# Design review: an antibody Fv against a Massilia DUF4180 protein

The target is a DUF4180 domain-containing protein from an unclassified Massilia.

Target sequence, possibly one domain of the protein: MTTPADNILQLHGQNVLHCTADGPVISRPGDLNDLMGHAFGHKVCWLVLDKARLSPDFFVLRTRFAGEAIQKLITHGLKLAIVGDLSAELDASEALRDFIRESNRGSSVWFLADLPAVEVRLQHLN

Starting Fv, with heavy and light chains each numbered sequentially: VH: EVQLVQSGAEVKKPGESLKISCKGSGYKFTYYFIGWVRQMPGKGLEWMGDIEPADSDTYYSEKFKVQVTISADKSISTAYLQWSSLKASDTAMYYCARGLKYINLVFAYWGQGTLVTVSS VL: DIVMTQTPLSLSVTPGQPASISCRSSQSLLDSDDDKPAHWYLQKPGQSPQLLIYETSERAEGVPDRFSGSGSGTDFTLKISRVEAEDVGVYYCMQLSAYTDTFGQGTKVEIK

The predicted pose of the binder on its target:
Amino acid sequence: MTTPADNILQLHGQNVLHCTADGPVISRPGDLNDLMGHAFGHKVCWLVLDKARLSPDFFVLRTRFAGEAIQKLITHGLKLAIVGDLSAELDASEALRDFIRESNRGSSVWFLADLPAVEVRLQHLN
Amino acid sequence: EVQLVQSGAEVKKPGESLKISCKGSGYKFTYYFIGWVRQMPGKGLEWMGDIEPADSDTYYSEKFKVQVTISADKSISTAYLQWSSLKASDTAMYYCARGLKYINLVFAYWGQGTLVTVSS
Amino acid sequence: DIVMTQTPLSLSVTPGQPASISCRSSQSLLDSDDDKPAHWYLQKPGQSPQLLIYETSERAEGVPDRFSGSGSGTDFTLKISRVEAEDVGVYYCMQLSAYTDTFGQGTKVEIK
């Protein structure tokens, strides 16, 4: 189910579904289904999630939540940006630091400070 | 070019200790989990547990968690499976395996296997 | 724990004919709304296992398009549109549950 916190934006010619901190928490990959349906209905290429929309388990690689969620999105042609301050999570896990660093070197999954940072990255893809 | 090379076959007696190895190459060792899978003679595959090498975070199947120790030395890109006291029922082929980029316990790359034989 | 049940346990196929292997998961009722994918491995005689299909329907690198996977909920299927001699071996389905990998018991495929 989508909420008023989930807004379609156009950034550099791309439709983006921006999910702000005020929406419901996503605790498992299946919780993405309504957002994915909303994204497809509006030809969205990027899903931008505020960190607050994700249960803390997303940032614990052992839970497999991040991996399964990301693979689900990629399999369906969606790209993902997560925005927010991850300092505490990064301090707690070298594995997460490595995962994020490798993800940010690619073009499909990003971990960035905020929506303006996402906009800058999208501009550089052109 | 991703390769997992395991240590050679072992013949042991009950009660002896054993540590077998799995060396990864062709990728950043700390970016991926390494799992261990047992195959008893003529039987199917059984997942034993795994390790995340960057943080040495291990997880075991309930069946195996008091029977083996999984560890890694990331400075030499090597994971280990270790018994403190082998039993004849430990006779099996043991594989190490590495996951896909995002789904880290769906094993895309496998070692050649280490045959462990435990008999009196 | 999940139990993965494969049928048939053994399959003898004429070369060039299709083959189908089924896998059923004993998923927990507490997770009934969360469809988990299934994955498929092939172990050829004398070799290590190799990944064939992941995420129910995605072919692993290098896997011919005669292999396809499908399914949802608790029921999953691997199909081989035209079995070739190189396809002989034991096929395993697998599902991740919580923190554990669970393999099916295997299906031996032979050419007759």

All structures and outcomes here are computed rather than measured, with each effect inferred by comparing predicted interfaces.

## Round 1: heavy D to N at 57, I to L at 103, N to L at 104

The starting heavy chain takes D to N at position 57, I to L at position 103 and N to L at position 104. Heavy D57, in CDR-H2, forms a salt bridge and a backbone hydrogen bond with target R62. In CDR-H3, I103 rests against target E68 and Q71, while N104 only grazes target L61 and R64.

The variant is a far poorer predicted binder, with no reliable placement on the target. Losing the negative charge beside target R62 may contribute, but the substitutions cannot be separated. The starting Fv remains the working design.

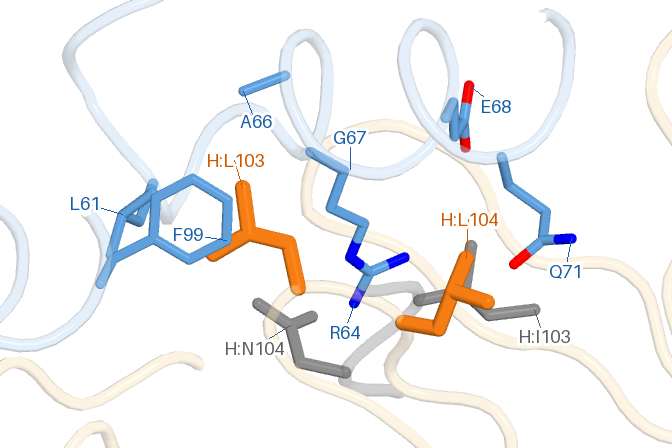
Heavy I to L at 103 and N to L at 104 are laid onto the earlier pose near target R64, E68 and Q71, with old side chains gray, new ones orange and target residues blue. Here and below, any dashes link polar atoms that lie close in one sampled model; the description keeps to bonds found in a majority of the models.

## Round 2: heavy Y to F at 32, N to L at 104

Heavy N to L at position 104 returns, paired with heavy Y to F at position 32. The asparagine brushes target L61 and R64, and the CDR-H1 tyrosine has no lasting contact.

Predicted binding is about the same, and neither substitution is kept. Heavy L104 meets target Q71, heavy I103 gains target G67 and F99, and heavy D55 settles against target S93. Meanwhile, heavy D57 loses its bonds to target R62, and heavy T30 its hydrogen bond to target D98. Added packing may offset the lost polar contacts, and leucine at 104 alone seems unlikely to explain round 1.

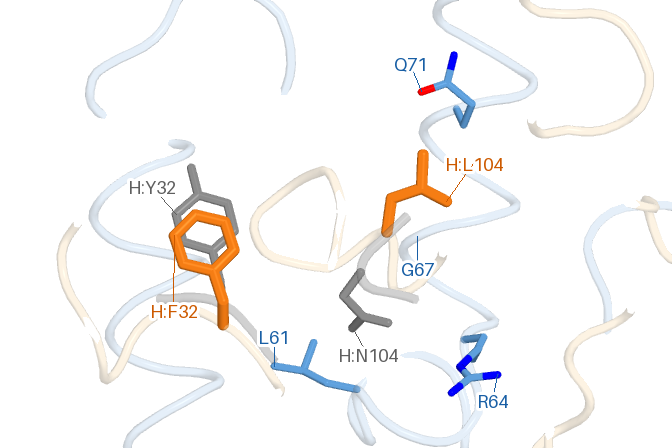
Heavy N to L at 104 and Y to F at 32 appear with target L61, R64, G67 and Q71.

## Round 3: heavy F to Q at 33, D to W at 57

The heavy substitutions are F to Q at position 33 and D to W at position 57. Both old residues engage target R62, the CDR-H1 phenylalanine by packing and the aspartate by a salt bridge and backbone hydrogen bond.

This pair gives a much poorer predicted binder with an uncertain pose, and is dropped. An aromatic ring and a carboxylate both suit arginine's flat, positive end, so removing them together plausibly leaves target R62 poorly matched.

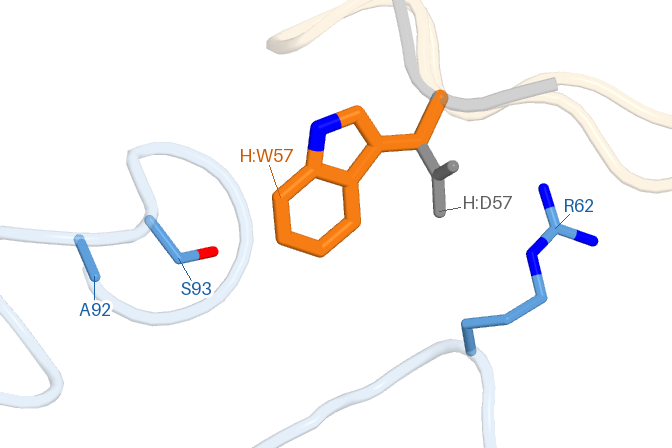
Heavy D to W at 57 is overlaid on the earlier pose beside target R62, A92 and S93.

## Round 4: heavy D to S at 50, Y to F at 102

The heavy chain receives D to S at position 50 and Y to F at position 102. Heavy D50, in CDR-H2, forms a salt bridge with target R62. Heavy Y102, in CDR-H3, lies against target G67, I70, I74, F99 and V109.

The result is a better predicted binder and becomes the working design. The pose shifts, leaving heavy F102 against target D98, F99 and E102 and heavy S50 without a steady partner. Heavy F33 gains target L61, while heavy I103 leaves target Q71. Shedding a hydroxyl may let the ring settle more comfortably beside target F99, though the serine could equally drive the change.

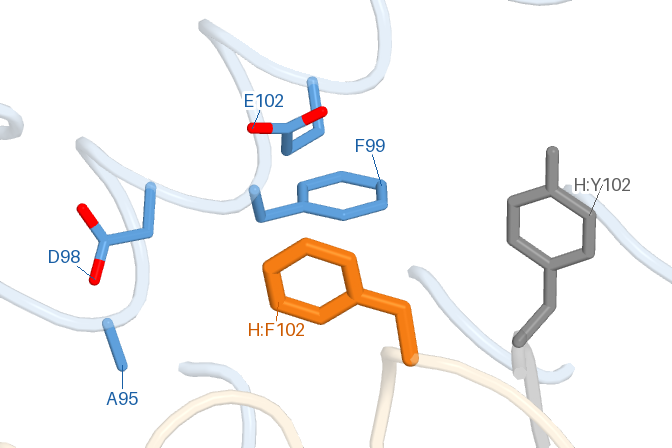
Heavy Y to F at 102 is shown near target D98, F99 and E102, with the old binder laid onto the new pose.

## Round 5: heavy F to I at 102, light A to E at 98

This round combines heavy F to I at position 102 with light A to E at position 98. The phenylalanine contacts target D98, F99 and E102, while the CDR-L3 alanine skims target R62, T63 and R64.

A far poorer predicted binder results, without a dependable pose, and it is set aside. Isoleucine branches near the backbone and may lack the reach needed at 102. The glutamate could also crowd its surroundings, despite the nearby arginines.

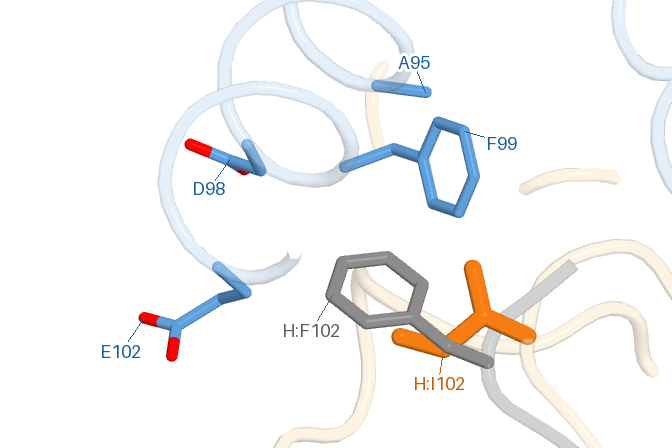
Heavy F to I at 102 is placed on the earlier pose beside target D98, F99 and E102.

## Round 6: heavy D to I at 55, light Y to W at 99

Heavy D to I at position 55 accompanies light Y to W at position 99. The CDR-H2 aspartate hydrogen-bonds to target S93 and the backbone of target E94 and A95, although it shares the charge of E94. Light Y99 makes only glancing contact with target R62 and T63.

The variant is a much poorer predicted binder and is not kept. Its pose is unresolved, but aspartate is well suited to capping the exposed backbone NH groups where a helix begins, as one appears to here. Isoleucine cannot do this, which may explain part of the loss.

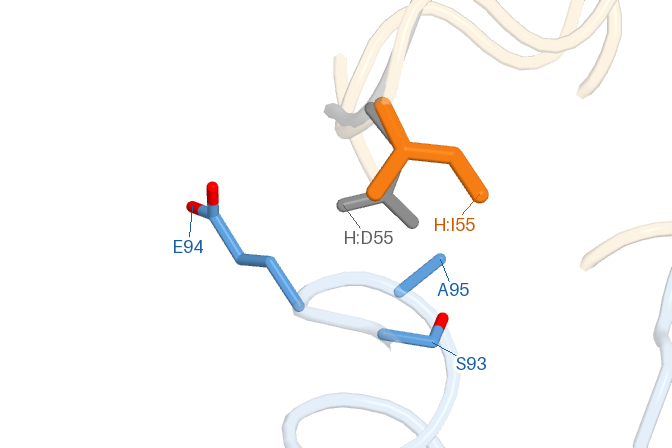
Heavy D to I at 55 is superimposed on the earlier pose at target S93, E94 and A95.

## Round 7: heavy F to Y at 33, D to N at 55

The heavy chain takes F to Y at position 33 and D to N at position 55. The phenylalanine lies against target L61 and R62, and the aspartate bonds to target S93, E94 and A95.

These small changes make a far poorer predicted binder with no trustworthy pose, so the working design stands. Neutral asparagine may cap the helix less well, or the added hydroxyl at 33 may not fit.

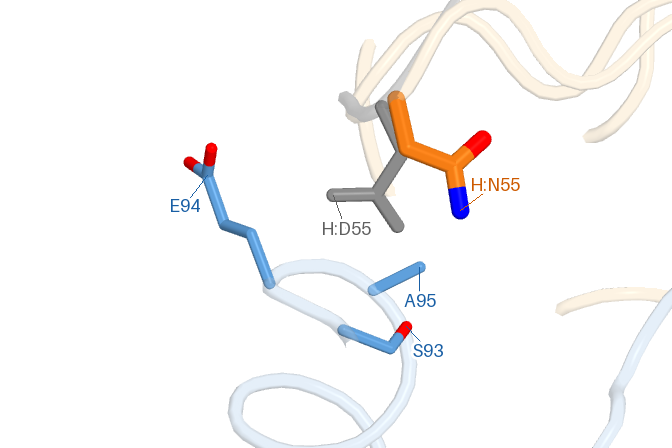
Heavy D to N at 55 is laid onto the earlier pose next to target S93, E94 and A95.

## Round 8: heavy D to P at 55, heavy L to Y at 105, light D to L at 34

The substitutions are heavy D to P at position 55, heavy L to Y at position 105 and light D to L at position 34. Heavy D55 holds target S93 through A95, heavy L105 in CDR-H3 touches target G67 and E68, and light D34 has no steady contact.

Predicted binding is far poorer, the Fv cannot be placed reliably, and nothing carries forward. Proline lacks aspartate's side-chain hydrogen bonding and tyrosine may be too bulky at 105, but neither explanation is tested alone.

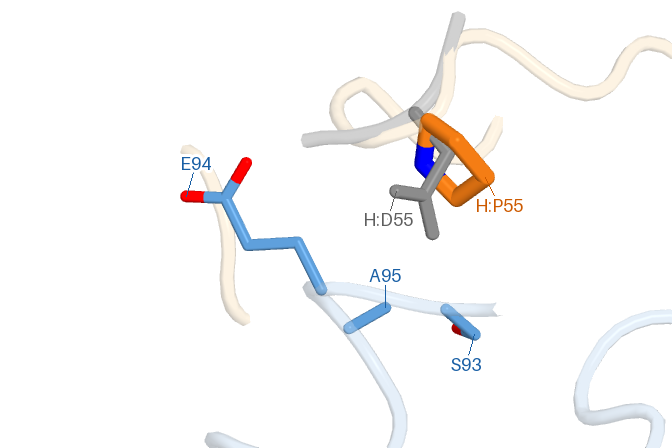
Heavy D to P at 55 is overlaid on the earlier pose with target S93, E94 and A95.

## Round 9: heavy G to D at 99, I to V at 103

Within CDR-H3, the substitutions are G to D at position 99 and I to V at position 103. Heavy G99 has no regular target partner, while heavy I103 sits against target G67 and F99.

Together they yield a better predicted binder, and both enter the working design. Heavy V103 keeps the same partners, and heavy D99 makes no steady contact. Heavy L105 gains target Q71, while light S97 loses a backbone hydrogen bond to target R64. These contacts do not clearly explain the gain, which might come from altered loop shape.

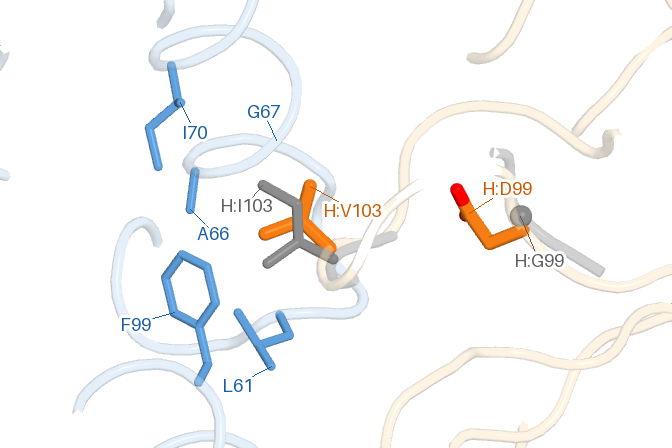
Heavy I to V at 103 and G to D at 99 appear with target G67, I70 and F99.

## Round 10: heavy F to I at 102, L to Q at 105

Heavy F to I at position 102 now comes with heavy L to Q at position 105. The phenylalanine contacts target D98, F99 and E102. The leucine rests on target E68 and Q71, and its backbone hydrogen-bonds to target R64.

This is a much poorer predicted binder, lacking a credible pose, and is discarded. A second loss with isoleucine at 102 strengthens suspicion of its shape, although polar glutamine may also weaken packing at 105.

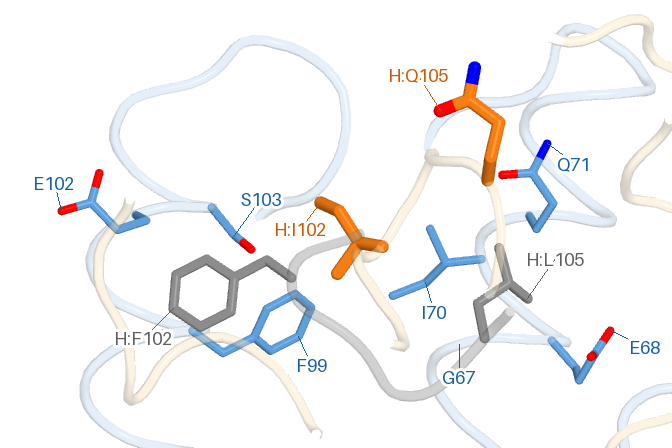
Heavy F to I at 102 and L to Q at 105 are set on the earlier pose near target E68, Q71, F99 and E102.

## Round 11: heavy Y to N at 31, L to D at 105

The heavy chain receives Y to N at position 31 and L to D at position 105. The CDR-H1 tyrosine lies against target D98 and E102 and hydrogen-bonds to target R101 and E102. The leucine engages target R64, E68 and Q71.

Out comes a far poorer predicted binder of uncertain placement, and the working design is unchanged. Asparagine probably cannot span the surface that tyrosine covers, and aspartate would bring a like charge toward target E68.

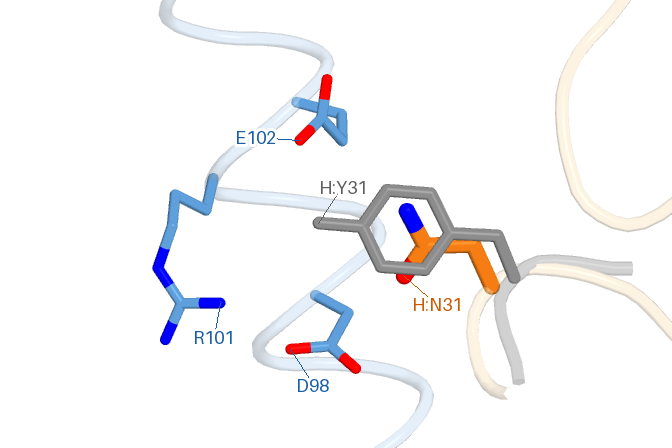
Heavy Y to N at 31 is shown with target D98, R101 and E102.

## Round 12: heavy E to Q at 52, F to M at 102, V to I at 103

The heavy substitutions are E to Q at position 52, F to M at position 102 and V to I at position 103. Heavy E52 touches target A95, heavy F102 meets target D98, F99 and E102, and heavy V103 contacts target G67 and F99.

The combination is a better predicted binder and becomes the working design. Heavy Q52 and M102 keep their predecessors' partners, while the restored heavy I103 also reaches target I70. Fuller hydrophobic packing, methionine's flexibility and less negative charge near an acidic helix are all plausible contributors.

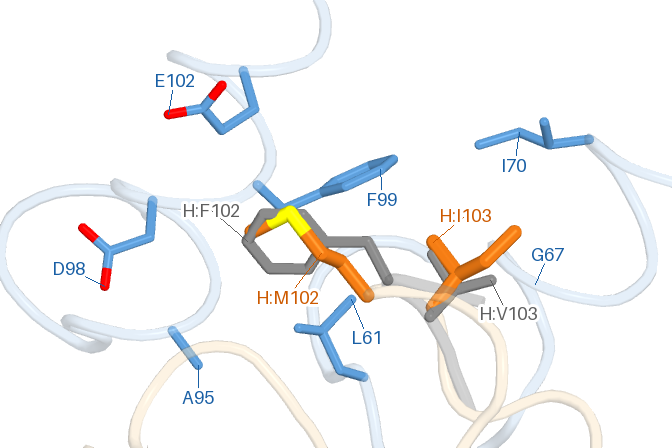
Heavy F to M at 102 and V to I at 103 appear with target G67, I70, D98, F99 and E102.

## Round 13: heavy M to Y at 102, N to Q at 104

This round makes heavy M to Y at position 102 and heavy N to Q at position 104. The methionine contacts target D98, F99 and E102. The asparagine now hydrogen-bonds to the backbone of target R62, and it lies against target R64, bonding to it through its own backbone.

The pair makes a far poorer predicted binder and is dropped. Heavy Y102 retains target F99 and E102 but loses D98, and heavy Q104 keeps only the packing against target R64. Heavy L105 also loses target R64 and Q71. The longer amide may disturb the loop's hydrogen bonds, though the rigid tyrosine could displace the loop too.

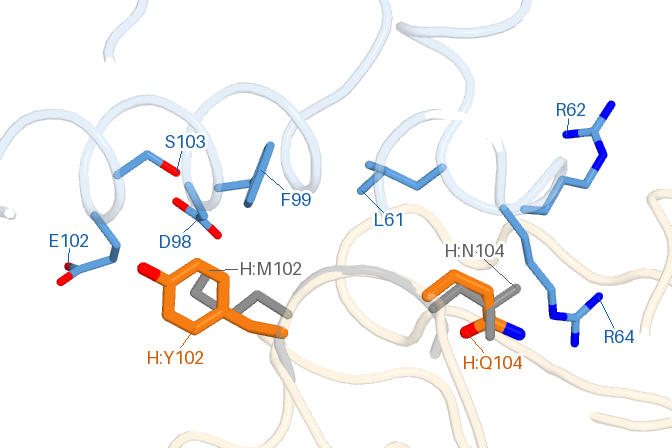
Heavy M to Y at 102 and N to Q at 104 are drawn with target R62, R64, D98, F99 and E102.

## Round 14: heavy D to A at 55, heavy V to I at 106, light S to G at 32

Heavy D to A at position 55 joins heavy V to I at position 106 and light S to G at position 32. The aspartate bonds to target S93 through A95, the valine grazes target R64, and the CDR-L1 serine's backbone hydrogen-bonds to target R28.

The variant is a poorer predicted binder and is not adopted. Light G32 preserves the backbone bond, but heavy A55 and I106 make no steady contact. Heavy F33 loses target L61, heavy A54 loses target A95, and heavy D57 loses its salt bridge to target R62. Removing the helix cap probably loosens the neighboring contacts.

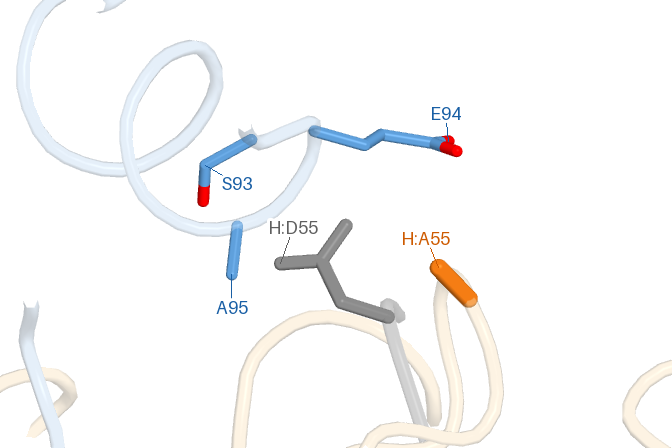
Heavy D to A at 55 is shown beside target S93, E94 and A95.

## Round 15: light S to D at 32, Y to D at 99

The light chain takes S to D at position 32 and Y to D at position 99. The serine's backbone bonds to target R28, and the tyrosine rests against target R62 and T63.

Predicted binding is essentially unchanged, and the working design stays. Neither aspartate holds a steady contact, suggesting that these light-chain interactions contribute little.

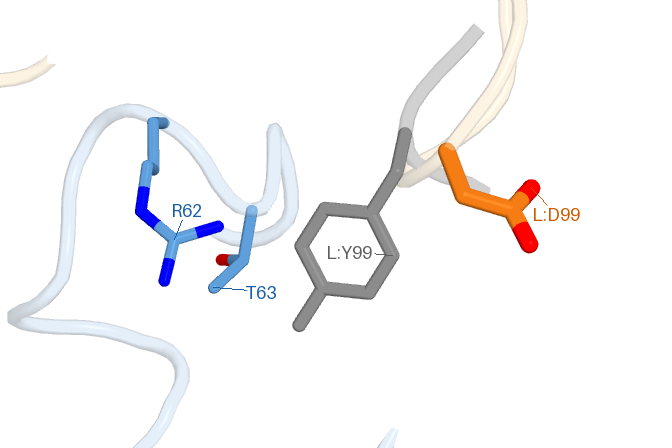
Light Y to D at 99 appears with target R62 and T63.

## The resulting design

The best design comes from round 12 and is a far better predicted binder than the start, with a confidently modelled interface. Its net substitutions are all in the heavy chain: D to S at position 50, E to Q at position 52, G to D at position 99 and Y to M at position 102.

Final sequence: VH: EVQLVQSGAEVKKPGESLKISCKGSGYKFTYYFIGWVRQMPGKGLEWMGSIQPADSDTYYSEKFKVQVTISADKSISTAYLQWSSLKASDTAMYYCARDLKMINLVFAYWGQGTLVTVSS VL: DIVMTQTPLSLSVTPGQPASISCRSSQSLLDSDDDKPAHWYLQKPGQSPQLLIYETSERAEGVPDRFSGSGSGTDFTLKISRVEAEDVGVYYCMQLSAYTDTFGQGTKVEIK

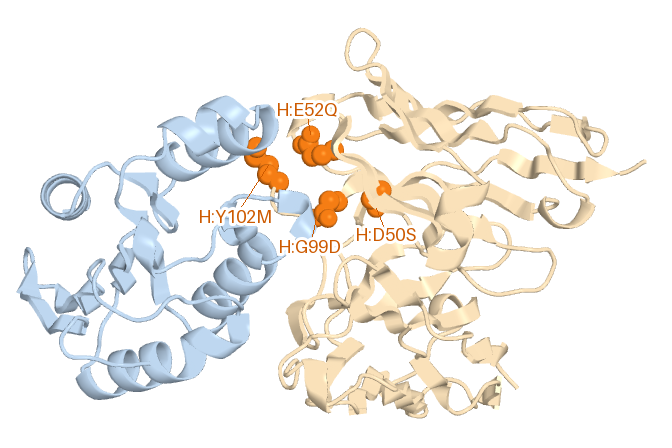
The whole final complex has the target in pale blue, the binder in pale orange and side chains that differ from the start as orange spheres.

## What the predictions favor

The heavy chain carries most of the modelled interface. Because every round changes several residues, preferences at single positions remain inferences.

Around target G67, I70 and F99, the predictions favor hydrophobic side chains: methionine or phenylalanine at heavy 102 and isoleucine or valine at heavy 103. Along target R62, R64 and Q71, they favor the short amide of heavy N104 followed by nonpolar L105. Target R62 is served by aromatic heavy F33 and acidic heavy D57, while the acid at heavy 50 is dispensable. Heavy Y31 supplies a ring and a hydrogen bond at target E102.

Aspartate at heavy 55, facing target S93 through A95, is the most consistent preference, since every variant replacing it is a poorer predicted binder. Light 32 and 99 look more permissive. The salt bridges from heavy K74 to target E94 and from light D101 to target R64 remain untested.

In the heavy chain, the predictions argue against removing the acids at 55 and 57, replacing the aromatics at 31 and 33, placing isoleucine or tyrosine at 102, lengthening the amide at 104, or putting a polar, acidic or bulky aromatic side chain at 105.